The surface this nanobody covers on its target, an HNH endonuclease, spans helices, strands and loops, and presents many arginines and a tryptophan. However plausible they look, all structures and binding outcomes here are computed, not measured.

Target sequence: MTDALFEIPDSERVPAAPAEQLTRGQRRQRLVDARIAASTHPLGYLPLHPQAAHGRDGDGLRCGSCRWRVTIRHHDRTYPKCHYPDHLGRHPRDTACESSDVRAWWPACHDHEEDPT

Starting binder: EVQLVESGGGLVQPGGSLRLSCAASGFAFRYFAMSWVRQAPGKGLEWIGRIWVDGGTNYNPSLESLVTISRDNSKNTLYLQMNSLRAEDTATYYCARDEDGDWDGGQLEFDYWGQGTTVTVSS

Here is the predicted structure of the unmutated complex.
């Protein structure tokens, strides 16, 4: 982390290098964008659905229409997770960590199934 | 290009009510959480509340009894209903695109927000 070299007025402030000043959330958002640009699902090495959306705009399938995306609420926080099951009925994509949160706008992975209702 | 355009501001008497609108375009609105934020003259930004993709809401506790956030996905529009307005509610009101979930607890790290609409509460 680079320390500020001197006090300057806000109108003249020069931003620090982006990577060194990014919050954890901003770094995660950069990673998500990079994965989508590389045609990979933001959770990691999951293949995208052939009809997946390509970004925050445009048509295509997204995790928000997937039957496996569940929203867990705890107090006033929301924890959206993918509960696609393994062969034993477990939910390995939900690690209980923030890194396994699944945003509604994200392109759908190849396991996408629309909610029948 | 993402656009968020607030409207509905103006002069209102103390005790009055006002409904603000935010027209969204350039992104898949229904798949994003949205927030309202305000800035009183000479003050910092104050988070008002958010509405999740599924329609649930979460409010700043100090404003919870005075505000209601709603959305109409068919019109790509976000709403803020304000009641019992006071002089201290005079501010510029912004809508902002709010990422789903709790990414790191930082406030006001919205990736897009509008130009704002000004509300003046004065007799």
């Amino acid at each position: 982390m680079t320390d500020a070299l001197f006090e300057i007025p806000d109108s003249e402030r020069v931003p620090a290098a982006p990577a060194e000043q990014l919050t954890r959330g901003q770094r995660r958002q950069r990673l998500v964008d990079a994965r989508i640009a590389a045609s990979t699902h933001p959770l990691g090495y999951l293949p995208l659905h052939p009809q997946a959306a390509h970004g925050r705009d445009g048509d295509g399938l997204r995790c928000g229409s997937c039957r496996w995306r569940v929203t867990i609420r705890h107090h006033d926080r929301t924890y959206p997770k993918c509960h696609y099951p393994d062969h034993l009925g477990r939910h390995p994509r939900d690690t209980a960590c923030e890194s396994s949160d699944v945003r509604a706008w994200w392109p759908a992975c190849h396991d996408h199934e629309e909610d029948p209702t | 290009e993402v656009q968020l355009v607030e409207s509905g501001g103006g002069l209102v008497q103390p005790g009055g009510s006002l409904r603000l609108s935010c027209a969204a375009s350039g992104f898949a609105f229904r798949y994003f959480a949205m927030s309202w934020v305000r800035q009183a003259p000479g003050k910092g930004l104050e988070w008002i509340g958010r509405i999740w993709v599924d329609g649930g809401t979460n409010y700043n506790p100090s404003l919870e009894s005075l505000v209601t956030i709603s959305r109409d996905n068919s019109k790509n529009t976000l709403y803020l209903q304000m009641n019992s307005l006071r002089a201290e509610d005079t501010a510029t009101y912004y809508c902002a695109r709010d990422e789903d979930g709790d990414w790191d607890g930082g406030q006001l790290e919205f990736d897009y927000w509008g130009q704002g609409t000004t509300v003046t509460v004065s007799s």

Residues are numbered sequentially along each chain, not by an antibody scheme. Each variant is built from and compared with the parent, the best design so far.

Evaluate A28T: is the variant predicted to be a better binder, a worse one, or equivalent?

Result: A worse binder. Ala28 in CDR1 makes a backbone-to-backbone hydrogen bond with target Arg56, whereas the threonine variant cannot be placed reliably. A branched side chain may disturb this stretch of backbone.

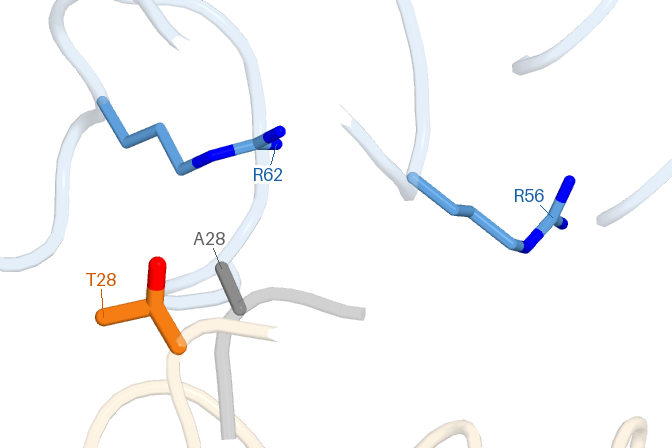
A28T beside target Arg56 and Arg62, with the old side chain gray, the new one orange and target residues blue. In every panel, a dashed line is a polar contact in that particular model; the text counts only contacts that most of the models share.

Can the G26Y variant be expected to out-bind the parent?

Result: No, it falls far short. Gly26 in CDR1 only grazes target Asp57, and with tyrosine no dependable binding position emerges. The loop may need glycine's small size or backbone freedom.

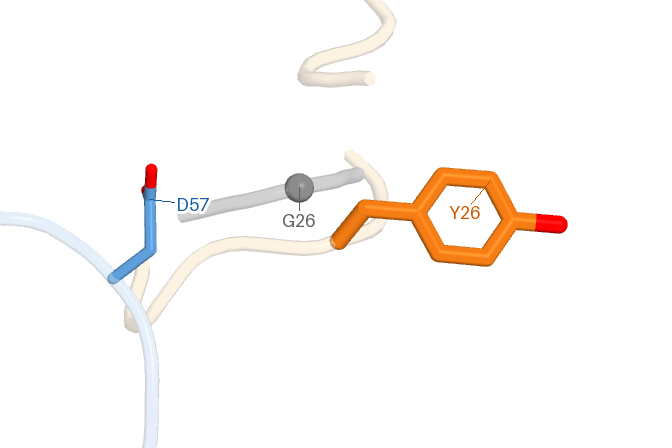
G26Y beside target Asp57.

Would the modelled binder bind better or worse after W52F?

Result: Neither, it should be similar. Trp52 in CDR2 rests against target Thr78, which the smaller phenylalanine hardly reaches. New packing between binder Trp103 and target Glu98 may compensate. The parent keeps Trp52.

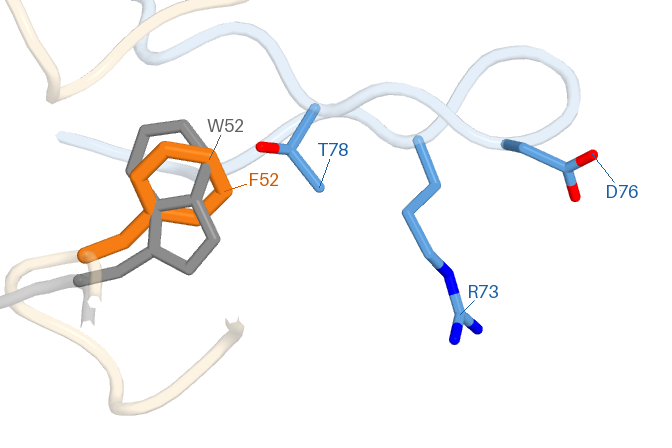
W52F with target Arg73, Asp76 and Thr78.

Could you say whether, after F32N and R97G, the binder is predicted to attach better than before?

Result: No, it attaches far less well. Phe32 in CDR1 lies against target Arg56 and Trp105, while Arg97 in CDR3 sits near the like charge of that same arginine. The variant has no trustworthy pose. Losing the ring may outweigh any relief from repulsion, but the edits cannot be judged separately.

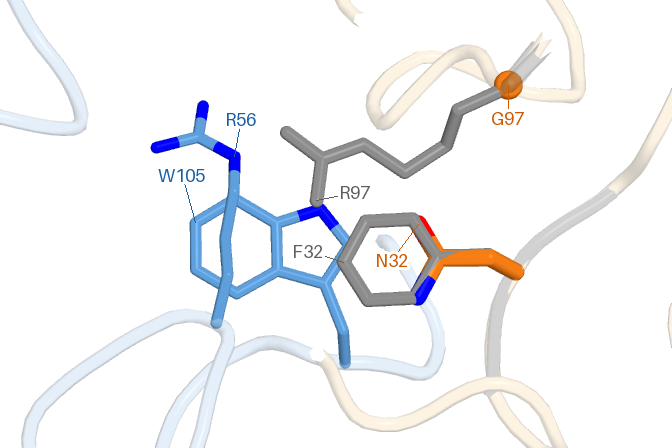
F32N and R97G, laid onto the parent's pose, with target Arg56 and Trp105.

Evaluate G56F: better predicted binder, worse, or equivalent?

Result: A better binder. Gly56 in CDR2 scarcely meets target Arg73, whereas phenylalanine packs against it. An aromatic face suits arginine's flat, charged end, which probably explains the gain. Phe56 is carried forward.

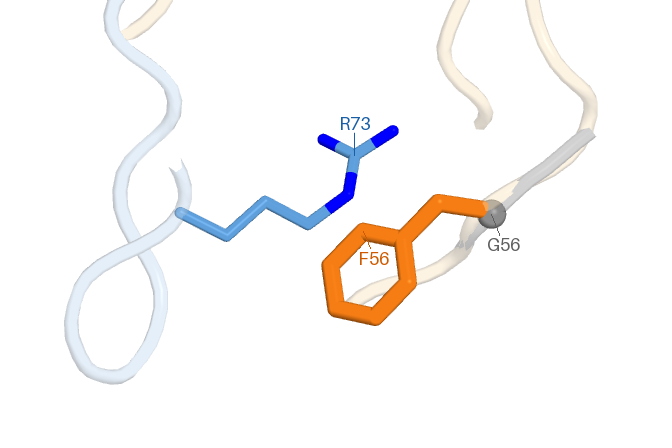
G56F beside target Arg73.

Can a variant with F32V and E99Q out-bind the parent in the prediction?

Result: No, it falls far short. Binder Phe32 and Glu99 both engage target Arg56 and Trp105, the ring by packing and the CDR3 glutamate through a salt bridge and a hydrogen bond. With ring and charge removed together, the binder finds no convincing placement, and either loss could be responsible.

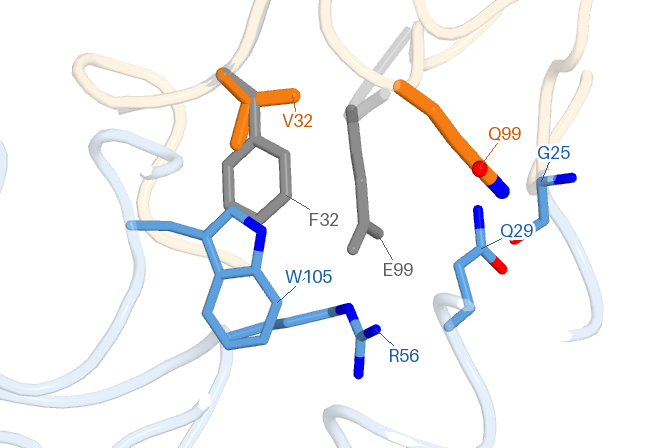
F32V and E99Q, laid onto the parent's pose, with target Gln29, Arg56 and Trp105.

Would predicted binding be better or worse after D100Y and W103N?

Result: Neither, it should be similar. In CDR3, Tyr100 keeps the backbone hydrogen bond to target Arg103 but trades aspartate's salt bridge with it for packing on target Pro80, perhaps an even exchange. Binder Trp103 has no consistent partner in this parent, and Asn103 merely brushes target Glu98. The shifted pose also brings binder Asp104 near that like charge. Neither edit is kept.

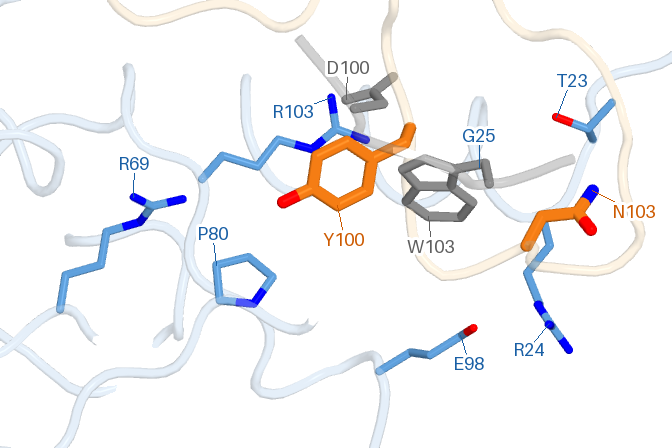
D100Y and W103N with target Pro80, Glu98 and Arg103.

After E99G, is the binder expected to attach better than before?

Result: No, it attaches less well. Glycine gives up Glu99's hold on target Gln29 and Trp105 and its salt bridge to target Arg56. The pose shifts, forming some salt bridges but breaking the one from binder Asp102 to target Arg77. This site seems to need a side chain to fill it.

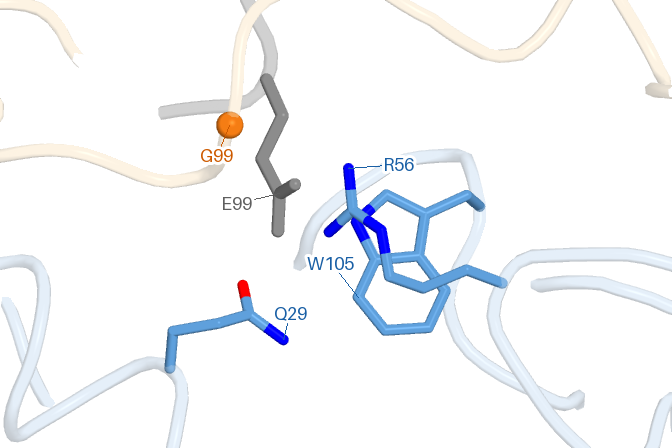
E99G with target Gln29, Arg56 and Trp105.

Evaluate D104H: is the computed binder better, worse, or equivalent?

Result: Better. Asp104 in CDR3 pairs with target Arg24. In a shifted pose, histidine instead nestles against target Tyr79, Cys97 and Glu98 and hydrogen-bonds to target Asp101. A polar ring plausibly suits these acidic neighbours better than a carboxylate, though contacts elsewhere also change, with binder Glu99 moving its salt bridge from target Arg56 to Arg103. His104 is carried forward.

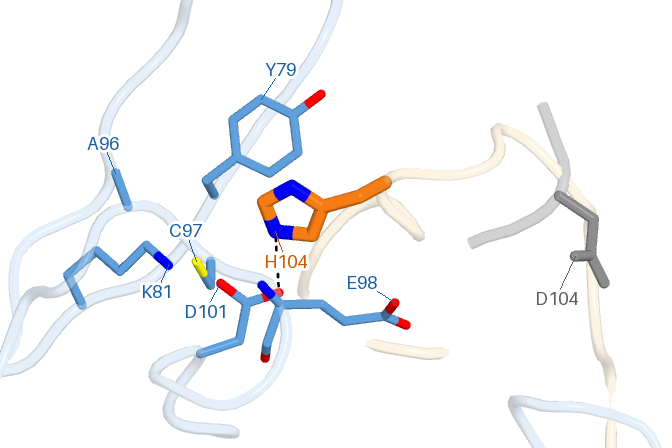
D104H, with the parent laid onto the new pose, near target Tyr79, Cys97, Glu98 and Asp101.

Can the D100E variant be expected to out-bind the parent?

Result: No, it falls short. Binder Asp100 now bridges to target Arg69 and hydrogen-bonds to the backbone of target Ala104. The longer glutamate turns to target Arg103, which binder Glu99 releases as the pose shifts. The neighbouring acids may be competing for that arginine.

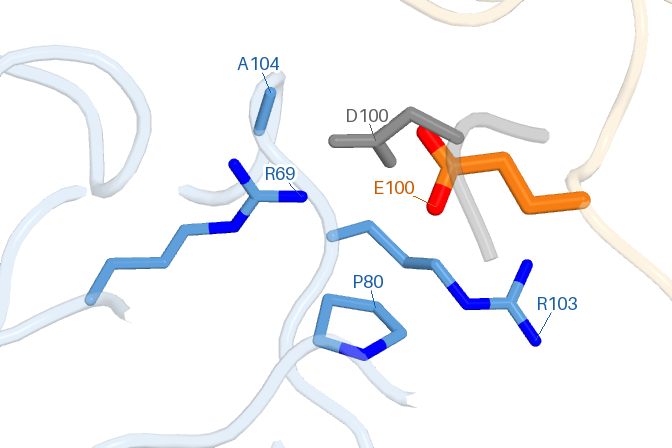
D100E, with the parent laid onto the new pose, near target Arg69, Arg103 and Ala104.

Would the modelled binder bind better or worse after E99L and D100E together?

Result: Better. Binder Glu99 has a hydrogen bond to target Gln29 and a salt bridge to target Arg103. In a shifted pose, Leu99 packs against target Arg56 and Trp105 and makes backbone hydrogen bonds to target Arg103 and Trp105. Binder Glu100 now preserves aspartate's links to target Arg69 and Ala104. Since D100E alone ranks worse, leucine makes the difference in this pairing, perhaps by covering nonpolar surface and removing a competing acid. Both edits are carried forward.

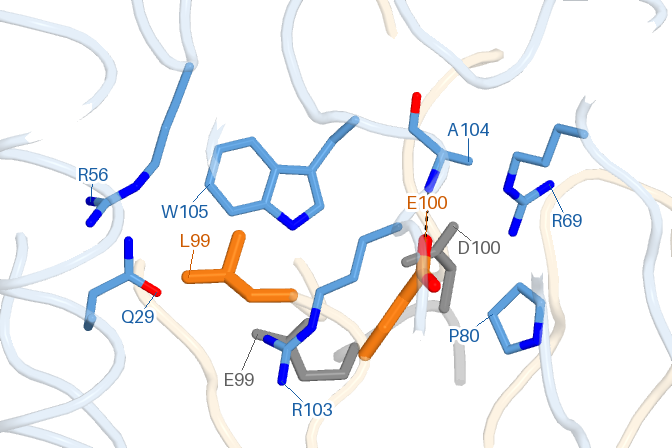
E99L and D100E with target Arg56, Arg69, Arg103, Ala104 and Trp105.

Could you say whether R97W improves the binder's predicted attachment?

Result: No, it attaches far less well. In this parent, binder Arg97 forms a salt bridge with target Asp57 and a hydrogen bond to the backbone of target Arg56. The variant cannot be positioned with confidence, possibly because tryptophan adds bulk while removing the complementary charge.

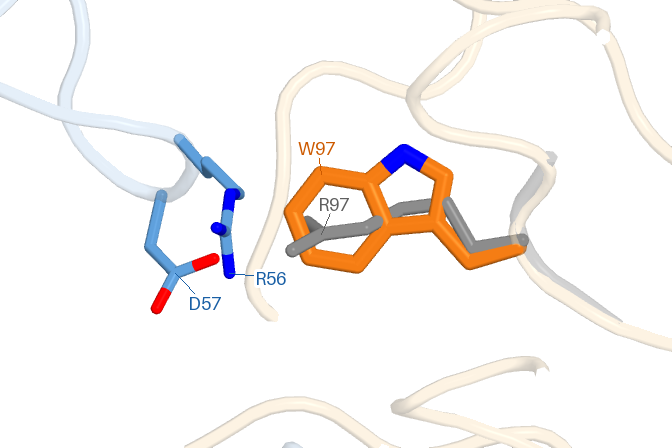
R97W, laid onto the parent's pose, with target Arg56 and Asp57.

Evaluate D54N with F56G: better predicted binder, worse, or equivalent?

Result: A far worse binder. CDR2 holds target Arg73 through Asp54's salt bridge and Phe56's ring. Asn54 only skims target Thr71, and Gly56 makes no lasting contact. Releasing the arginine is the likely cost, although the share due to D54N is unknown.

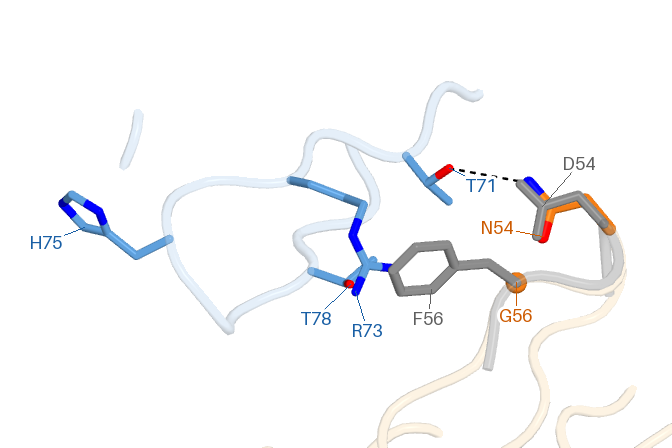
D54N and F56G with target Thr71 and Arg73.

Can a variant with Y31S and R97Q out-bind the parent in the prediction?

Result: No, it falls far short. Tyr31 in CDR1 spreads across target Arg62, Gly64 and Ser65, a surface serine is probably too small to cover. Glutamine also lacks the charge that pairs binder Arg97 with target Asp57. No reliable pose emerges, and either edit may be to blame.

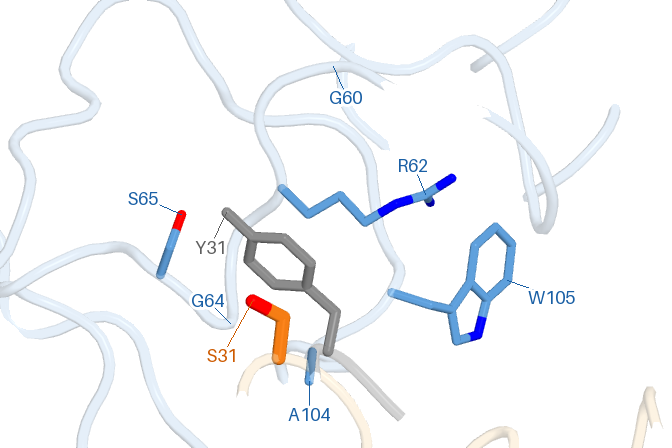
Y31S with target Arg62, Gly64, Ser65 and Trp105.

Would computed binding be better or worse after Y31F and F110L?

Result: Better. Binder Phe31 loses tyrosine's hydrogen bond to target Ser65 but retains the ring packing and the backbone hydrogen bond with target Trp105. Position 110 in CDR3 has no persistent target contact with either side chain. The contacts do not explain the gain, and neither edit can take sole credit. Both are carried forward.

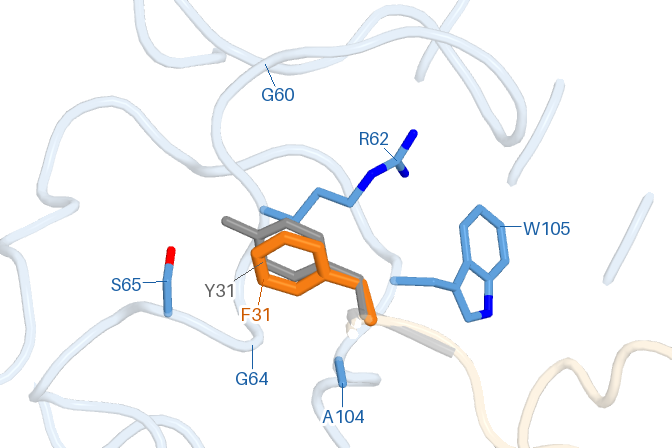
Y31F with target Arg62, Gly64, Ser65 and Trp105.

After D54Y and L99V, is the binder expected to attach better than before?

Result: No, it attaches far less well. Binder Tyr54 exchanges the salt bridge with target Arg73 for glancing contacts. The shorter Val99 keeps target Gln29 and Trp105 but loses Arg56 and the backbone bond to Arg103. As the pose shifts, binder Phe56 leaves target Arg73 and binder Glu100 leaves target Arg69. Both edits plausibly contribute.

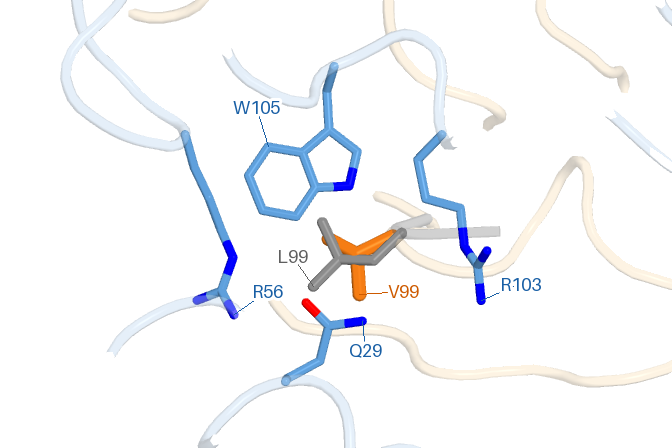
L99V with target Gln29, Arg56, Arg103 and Trp105.

Evaluate L99W with E109N: is the modelled binder better, worse, or equivalent?

Result: Far worse. Binder Trp99 touches the same residues as leucine but loses the backbone hydrogen bonds to target Arg103 and Trp105, perhaps because its bulk displaces the loop. Also in CDR3, Asn109 gives up glutamate's packing on target Gly25 and Gln29 and its salt bridge to target Arg103. The pose shifts, and the edits' effects cannot be separated.

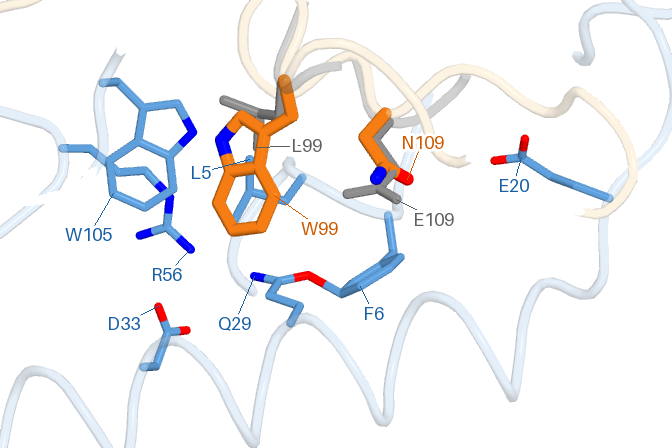
L99W and E109N, with the parent laid onto the new pose, near target Gln29, Arg56 and Trp105.

The best design of the series carries Y31F, G56F, E99L, D100E, D104H and F110L. It is predicted to bind far better than the start, with a confidently modelled interface.

Final binder: EVQLVESGGGLVQPGGSLRLSCAASGFAFRFFAMSWVRQAPGKGLEWIGRIWVDGFTNYNPSLESLVTISRDNSKNTLYLQMNSLRAEDTATYYCARDLEGDWHGGQLELDYWGQGTTVTVSS

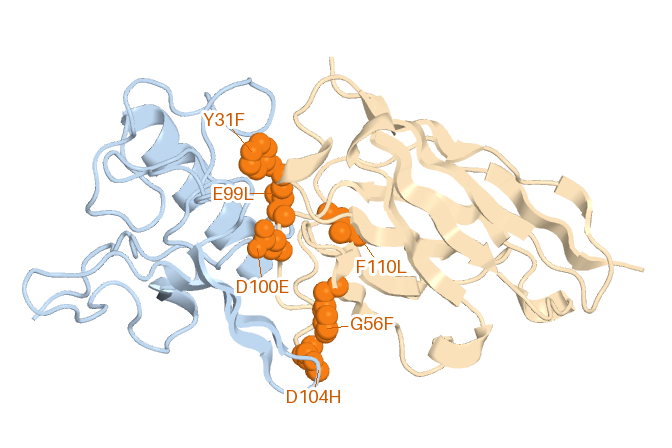
The final complex, with the target pale blue, the binder pale orange and side chains that differ from the start as orange spheres.

Against this target, the predictions favor meeting arginines with both acids and nonpolar packing. Binder Asp54 and Phe56 share target Arg73, while binder Glu100, Asp102, Glu109 and Asp111 pair with target Arg69, Arg77, Arg103 and Arg56, respectively. Binder Arg97 supplies a positive charge for target Asp57.

Around target Arg56, Arg62 and Trp105, they favor aromatic rings at binder positions 31 and 32 and, alongside Glu100, a leucine at 99 that packs while keeping its backbone hydrogen bonds. Histidine is preferred to aspartate at binder position 104, though its partners vary with the pose and end as target Asp76 and Arg77.

The predictions argue against tyrosine at binder position 26, threonine at 28, glycine at 99, and glutamates at both 99 and 100. Tryptophan at 97 is also disfavored. Less certainly, because the evidence comes from paired edits, they warn against valine or tryptophan at 99, removing the rings at 31 and 32, and neutralizing the acids at 54 and 109.